Side-chain substitutions in a nanobody against an ATP-binding protein

The target was an ATP-binding protein, or possibly one domain of it. Its site combined a helical surface with a neighbouring β-strand, and the binder was a 122-residue nanobody.

Target sequence: MDIRIGITQSPRELSFESSQSPDEVEKTVSDALATGSGHLSLKDSKGNLYLVPVSGLAYVEIGKEENRRIGFVG

Starting nanobody: QVQLVESGGGVVQPGRSLRLSCAASGFTGTKTNAGWYRQAPGKQRELVASIRDRDGTTNYADSVKGRFTISRDNSKNTMYLQMNSLKPEDTAVYYCATWIYDPETYIFRRHWGQGTQVTVSS

Predicted starting complex, target first:
Amino acid sequence: MDIRIGITQSPRELSFESSQSPDEVEKTVSDALATGSGHLSLKDSKGNLYLVPVSGLAYVEIGKEENRRIGFVG
Amino acid sequence: QVQLVESGGGVVQPGRSLRLSCAASGFTGTKTNAGWYRQAPGKQRELVASIRDRDGTTNYADSVKGRFTISRDNSKNTMYLQMNSLKPEDTAVYYCATWIYDPETYIFRRHWGQGTQVTVSS
Repeated sequence: MDIRIGITQSPRELSFESSQSPDEVEKTVSDALATGSGHLSLKDSKGNLYLVPVSGLAYVEIGKEENRRIGFVG
Repeated sequence: QVQLVESGGGVVQPGRSLRLSCAASGFTGTKTNAGWYRQAPGKQRELVASIRDRDGTTNYADSVKGRFTISRDNSKNTMYLQMNSLKPEDTAVYYCATWIYDPETYIFRRHWGQGTQVTVSS
């Protein structure tokens, strides 16, 4: 599934594919937010590590393939 | 649309207390995490305290541990920051923020309040 991360004060969006389930990603995001001053750490499906300071996060989109690929219904 | 409104800021002497409030409205999803942040002039915004909605787990910046307490009243959609033993270095604009997860769009989004000034000086 696709993960999209919005960064404050930046037009750039970080985007990558994850092999984790949406529930696993949701828990990881929630836990990072609870620790406060650290980083959100996620890996893509190829093992690349993405570290984003929590202070810099604007949004996290947890995409499901079926929801993102529906071209006829939207 | 989500609105967060901070209140309770002001000018106080060192050693005194203030209680900040953050009233939230307009939610279209599920609150997941909420917190208080501060930004002093010329500094980056930093987390002061946070609370996880699911189980109430709290976290604090080292600089405020033992002095500040985050709490909430879900019946009023209000979050609080009790600030005791205030120091000049606590001077900053304080912002509340909340993460809202929309299960229909699968988006976590952070929403910020407007900020309230806290000034600790003699």

All structures and binding outcomes here were computed, not measured. Numbering is sequential along each chain and follows no antibody scheme.

In the starting model, the binder's CDR3 ran alongside the strand, with Y106, F108 and R110 making backbone hydrogen bonds to target I62, V60 and A58. CDR1 and CDR2 faced the helix around target S30 to A34. Each variant was built on the current lead, meaning the best design up to that point.

1. The first variant combined R54N, N59W and R110Y. Binder R54 had sat near the like-charged target K27, N59 had grazed target A34 and T35, and R110 had bonded to the target backbone at V54 and A58. Together, the substitutions sharply reduced predicted binding. No reliable pose emerged, so the loss could not be traced to any contact, and the starting design stayed the lead.

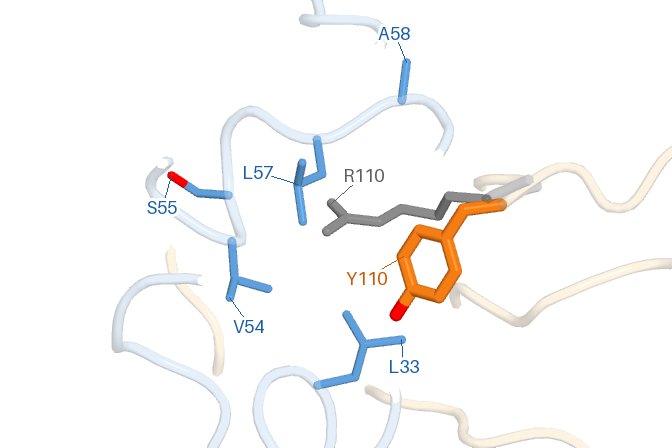
R110Y laid onto the earlier pose, with the old side chain gray, the new one orange, and target residues including V54 and A58 blue. In every panel, a dashed line is a polar contact in that particular model; some don't hold up in repeat predictions, and the text doesn't count them.

2. Y106R replaced a CDR3 tyrosine that lay against target I62 and paired with its backbone. With arginine in place, predicted affinity was much higher, and this became the current lead. R106 kept both interactions, reached target P22 and K64, and hydrogen-bonded to the backbone of target G63, while binder F108 gained contact with target S30. A long, flexible chain with a hydrogen-donating tip probably suited the end of the strand better than a rigid ring.

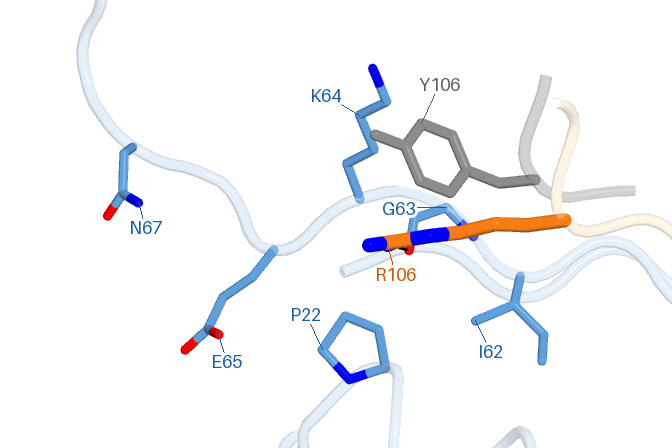
Y106R beside target P22, I62, G63 and K64.

3. Y101N changed a CDR3 tyrosine that rested on target E26. The substitution severely compromised predicted affinity. N101 formed a hydrogen bond to E26, but binder R106 lost its bond to target G63, and F108 lost contact with target S30 and L33. The ring may have braced the loop in a way that one small polar contact could not replace.

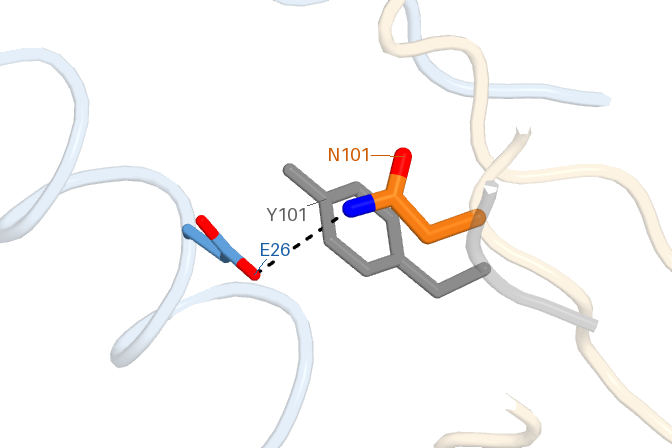
Y101N beside target E26.

4. R54K, W99I and R106W came together. Binder R54 had only brushed target D31, W99 had covered target L33, L57, A58 and Y59, and R106 had held the end of the strand. Scoring suggested poorer binding. I99 reached only L33, and W106 kept arginine's packing but not its bond to target G63. Either loss could have mattered, and a few new contacts elsewhere did not compensate.

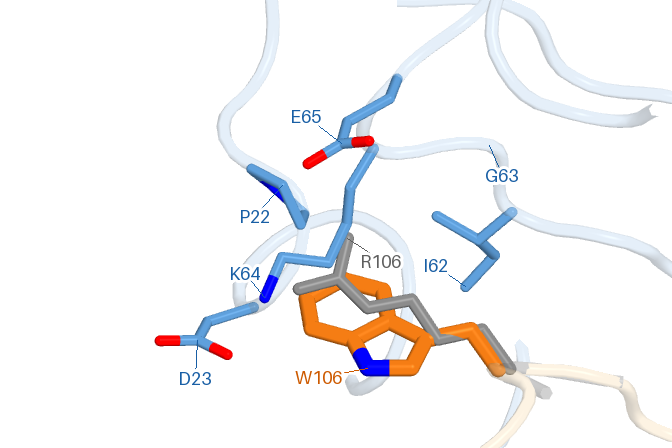
R106W beside target P22, I62, G63 and K64.

5. I107V shortened a CDR3 residue that leaned on target E61. The predicted effect on binding was essentially nil, so the lead kept isoleucine. Valine made the same contact, suggesting that the extra carbon contributed little.

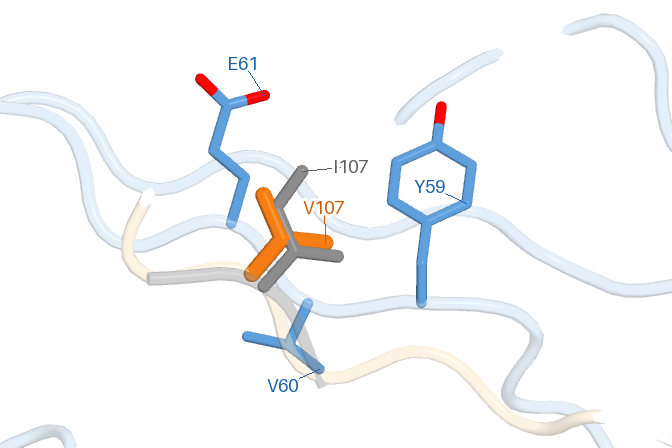
I107V beside target Y59, V60 and E61.

6. W99Y, T105S and F108Y all altered CDR3. W99 had spanned target L33 and L57 to Y59, T105 had skimmed target E61 and I62, and F108 had nestled among target E26, V29, S30, L33, V60 and I62. Modelled affinity appeared far lower than the current lead's. There was no dependable pose to inspect. Burying a hydroxyl at 108 or shrinking the ring at 99 could have been costly, but neither was tested alone.

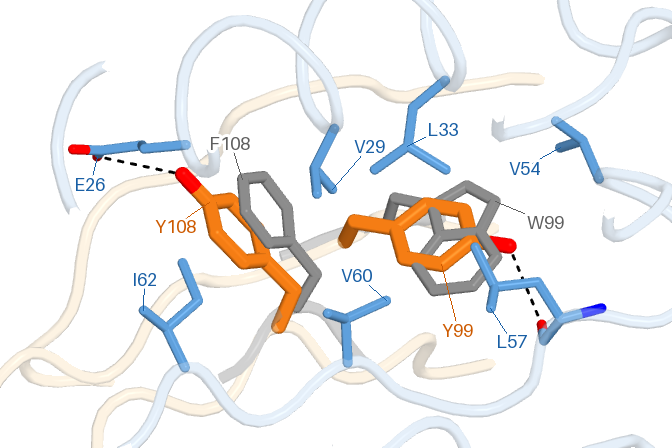
F108Y and W99Y with target V29, L33, L57 and V60.

7. I107L moved the branch point of the side chain next to target E61. This did essentially nothing to predicted binding and was not kept. Leucine touched target Y59 as well as E61, so the position seemed tolerant of aliphatic shape and indifferent to the added contact.

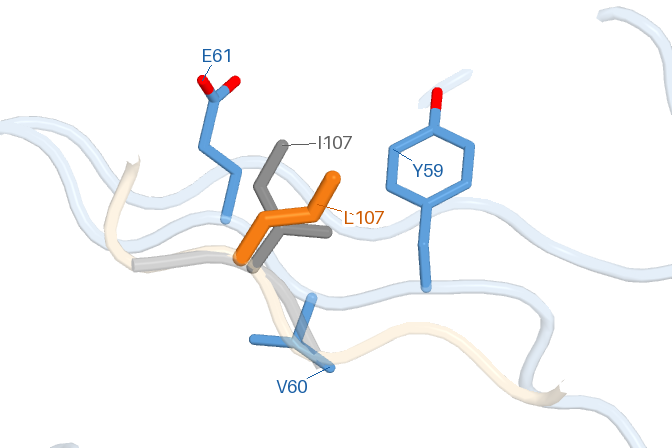
I107L beside target Y59, V60 and E61.

8. N33S, Y101D and R110L were combined. In the lead, N33 had contacted target L33 and A34, Y101 had lain on target E26, and R110 had bonded to target V54 and A58. With all three in the sequence, expected affinity was much lower. The pose shifted: S33 bonded to target S30, L110 met target L33 without either backbone bond, and binder W99 left target L33 and L57. Aspartate near the acidic E26 may also have been unwelcome, though the causes could not be separated.

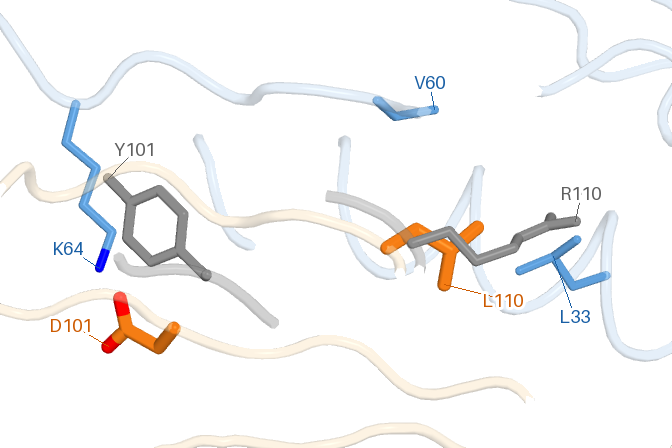
R110L and Y101D near target L33, V60 and K64, with the old binder laid onto the new pose.

9. T30S and A34S in the binder's CDR1 accompanied R52A in CDR2. The first two positions had no consistent target contact, while R52 lay against target A34. The trio boosted predicted affinity and was carried into the current lead. A52 still touched target A34 and neither serine gained a steady partner, so the contacts did not explain the gain or single out a substitution.

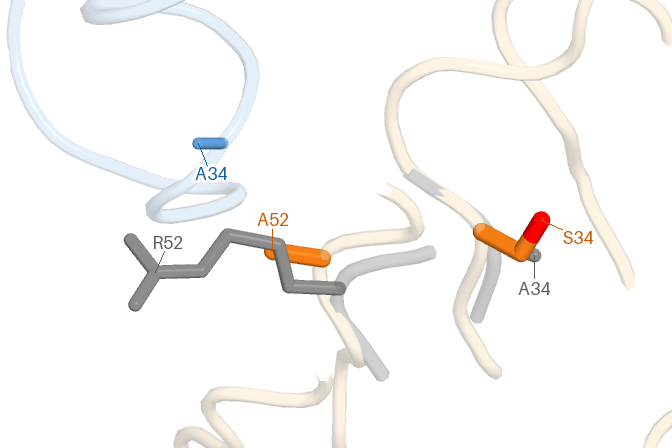
Binder substitutions R52A and A34S with the target's A34.

10. R110Y was next tried alone, replacing the arginine that bonded to the backbone of target V54 and A58. The calculation pointed to poorer binding. Y110 preserved the main-chain pairing with A58 but lost the V54 bond, and binder A52 slipped off target A34. Tyrosine probably could not place a hydrogen-bond donor where arginine had.

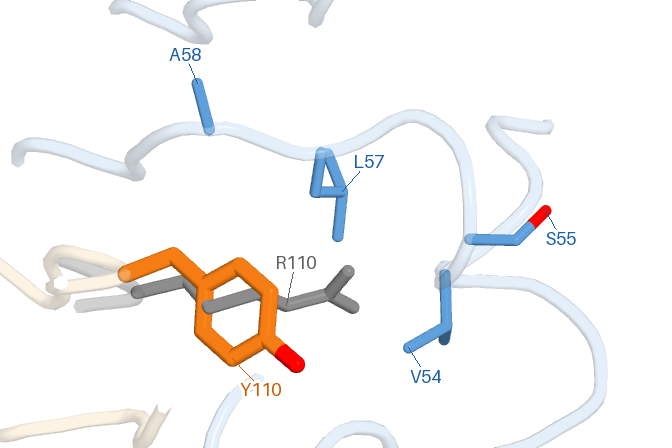
R110Y beside target V54, S55, L57 and A58.

11. N33W, T105I and F108L followed. N33 had bonded to the backbone of target L33 and A34, T105 had grazed target I62, and F108 had filled the space between helix and strand. The computed effect on binding was strongly unfavorable. L108 kept its backbone bond to target V60 but packed only against V29, and W33 made neither of asparagine's bonds. Binder R106 and R110 also lost their bonds to target G63 and V54. An underfilled space at 108 was one plausible contributor.

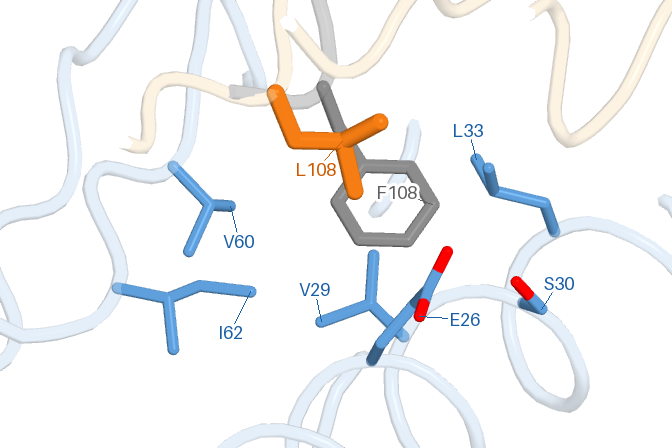
F108L among target E26, V29, S30, L33 and V60.

12. R106N, F108G and R109N shrank residues along the paired stretch of CDR3. R106 had engaged target P22, I62 and G63, F108 had bridged the helix and target V60, and R109 had lain along target Y59. Predicted affinity came out far below the current lead's. Backbone bonds to target I62 and V60 survived, but most side-chain contacts at these positions vanished. Although binder W99 picked up target V29 and V60, strand pairing apparently needed more side-chain support.

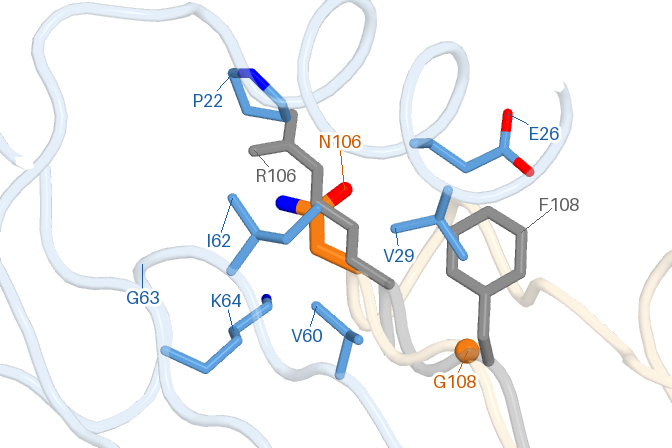
R106N and F108G with target P22, V29, V60 and I62.

13. N33V replaced the CDR1 asparagine that touched target L33 and A34 and bonded to their backbone. Predicted binding hardly moved, and the lead was unchanged. Valine kept the packing without the hydrogen bonds, suggesting that those bonds were dispensable or that nonpolar contact offset their loss.

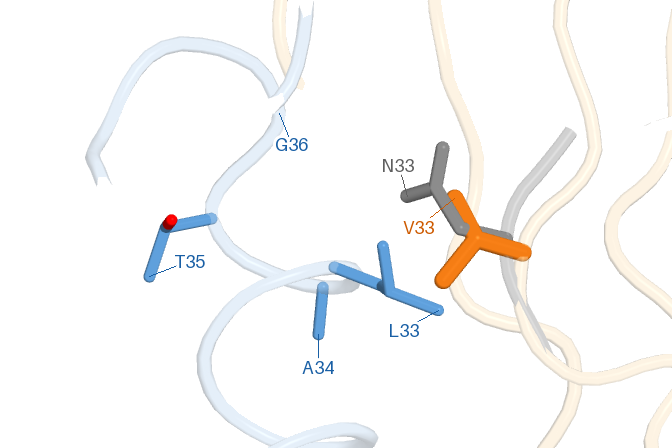
N33V beside target L33, A34, T35 and G36.

14. T32I changed a CDR1 threonine that only just reached target S30 and L33. Once isoleucine was present, modelled affinity was higher, making this the current lead. I32 settled against target L33 and A34, while binder N33 gave up its packing against L33. A larger, nonpolar side chain likely covered this hydrophobic part of the helix better.

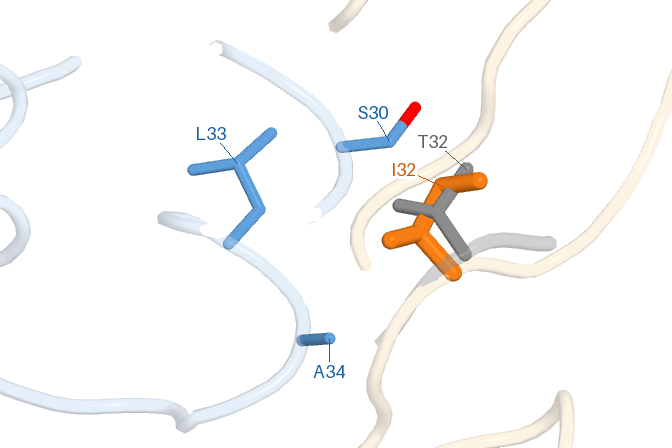
T32I beside target S30, L33 and A34.

15. N59L, R109M and R110F exchanged polar side chains for hydrophobic ones. N59 had bonded to the backbone of target T35, R109 had touched target Y59, and R110 had held target V54 and A58. The set badly compromised predicted affinity. F110 spread over target L33 and L57 to V60, but the pose shifted, and the T35 and V54 bonds disappeared along with a salt bridge from binder R54 to target D31. Broader hydrophobic contact seemingly could not repay the lost polar interactions.

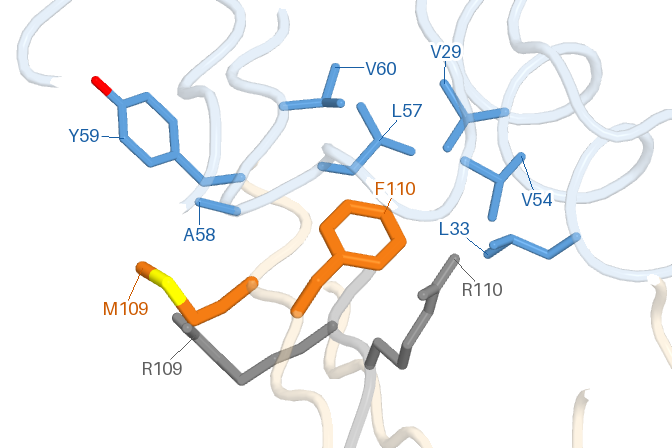
R110F and R109M with target L33, V54, A58 and Y59.

16. R54K, I107M and F108L were made together. R54 had formed the salt bridge to target D31, I107 had touched target E61, and F108 had sat between the helix and target V60. Scoring indicated much poorer binding. K54 had no stable partner, M107 added target Y59, and L108 retained only target V29 and V60. Binder R110 also lost its bonds. The result echoed variant 11 in implicating leucine at 108, again without isolating it.

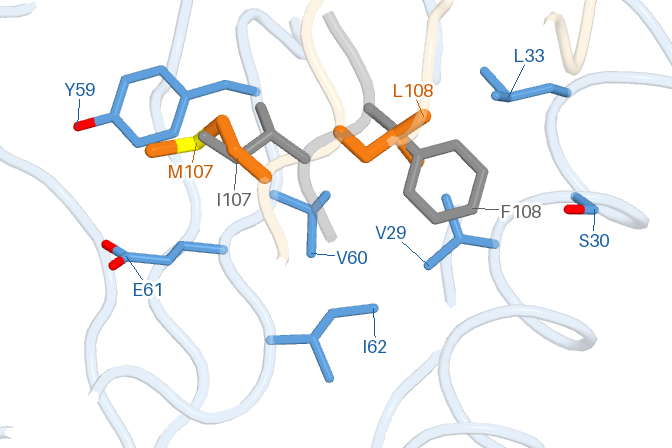
F108L and I107M with target V29, L33, Y59, V60 and E61.

17. R110S put a short polar residue in place of the arginine bonded to target V54 and A58. Its predicted effect on binding was unfavorable. S110 bonded to the backbone of target L57 and A58, and new contacts appeared around target T35 to S37, but the V54 bond was gone. As with tyrosine, losing arginine's reach was the likely cost.

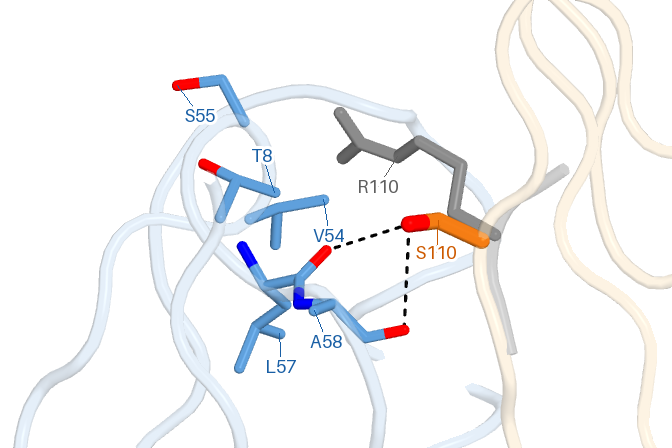
R110S beside target V54, S55, L57 and A58.

The best design overall was variant 14, which carried T30S, T32I, A34S, R52A and Y106R. Its interface was confidently modelled, and it was predicted to bind far better than the start.

Final nanobody: QVQLVESGGGVVQPGRSLRLSCAASGFTGSKINSGWYRQAPGKQRELVASIADRDGTTNYADSVKGRFTISRDNSKNTMYLQMNSLKPEDTAVYYCATWIYDPETRIFRRHWGQGTQVTVSS

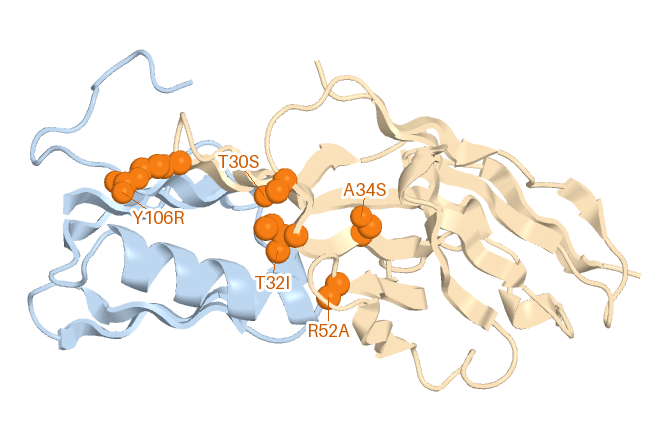
The final complex, with the target pale blue, the binder pale orange, and side chains that differ from the start as orange spheres.

For this target, the predictions favored a CDR3 that paired its backbone with target A58, V60 and I62 and had arginine at both ends of that stretch. Binder R106 gave the largest gain and reached target P22, although its G63 bond was absent from the final model, while R110 reached the backbone of target V54. Aromatic side chains were favored at binder W99, Y101 and F108, with only Y101 tested alone. Against the helix, the predictions preferred a nonpolar I32 on target L33 and A34. The final model also kept binder R54 on target D31, N59 on target T35 and R109 on target Y59, though their separate value was not established.

Binder position 107 tolerated valine or leucine, and 33 tolerated valine. The predictions argued against shrinking the CDR3 aromatics, replacing R110, or trading established polar bonds for extra hydrophobic contact.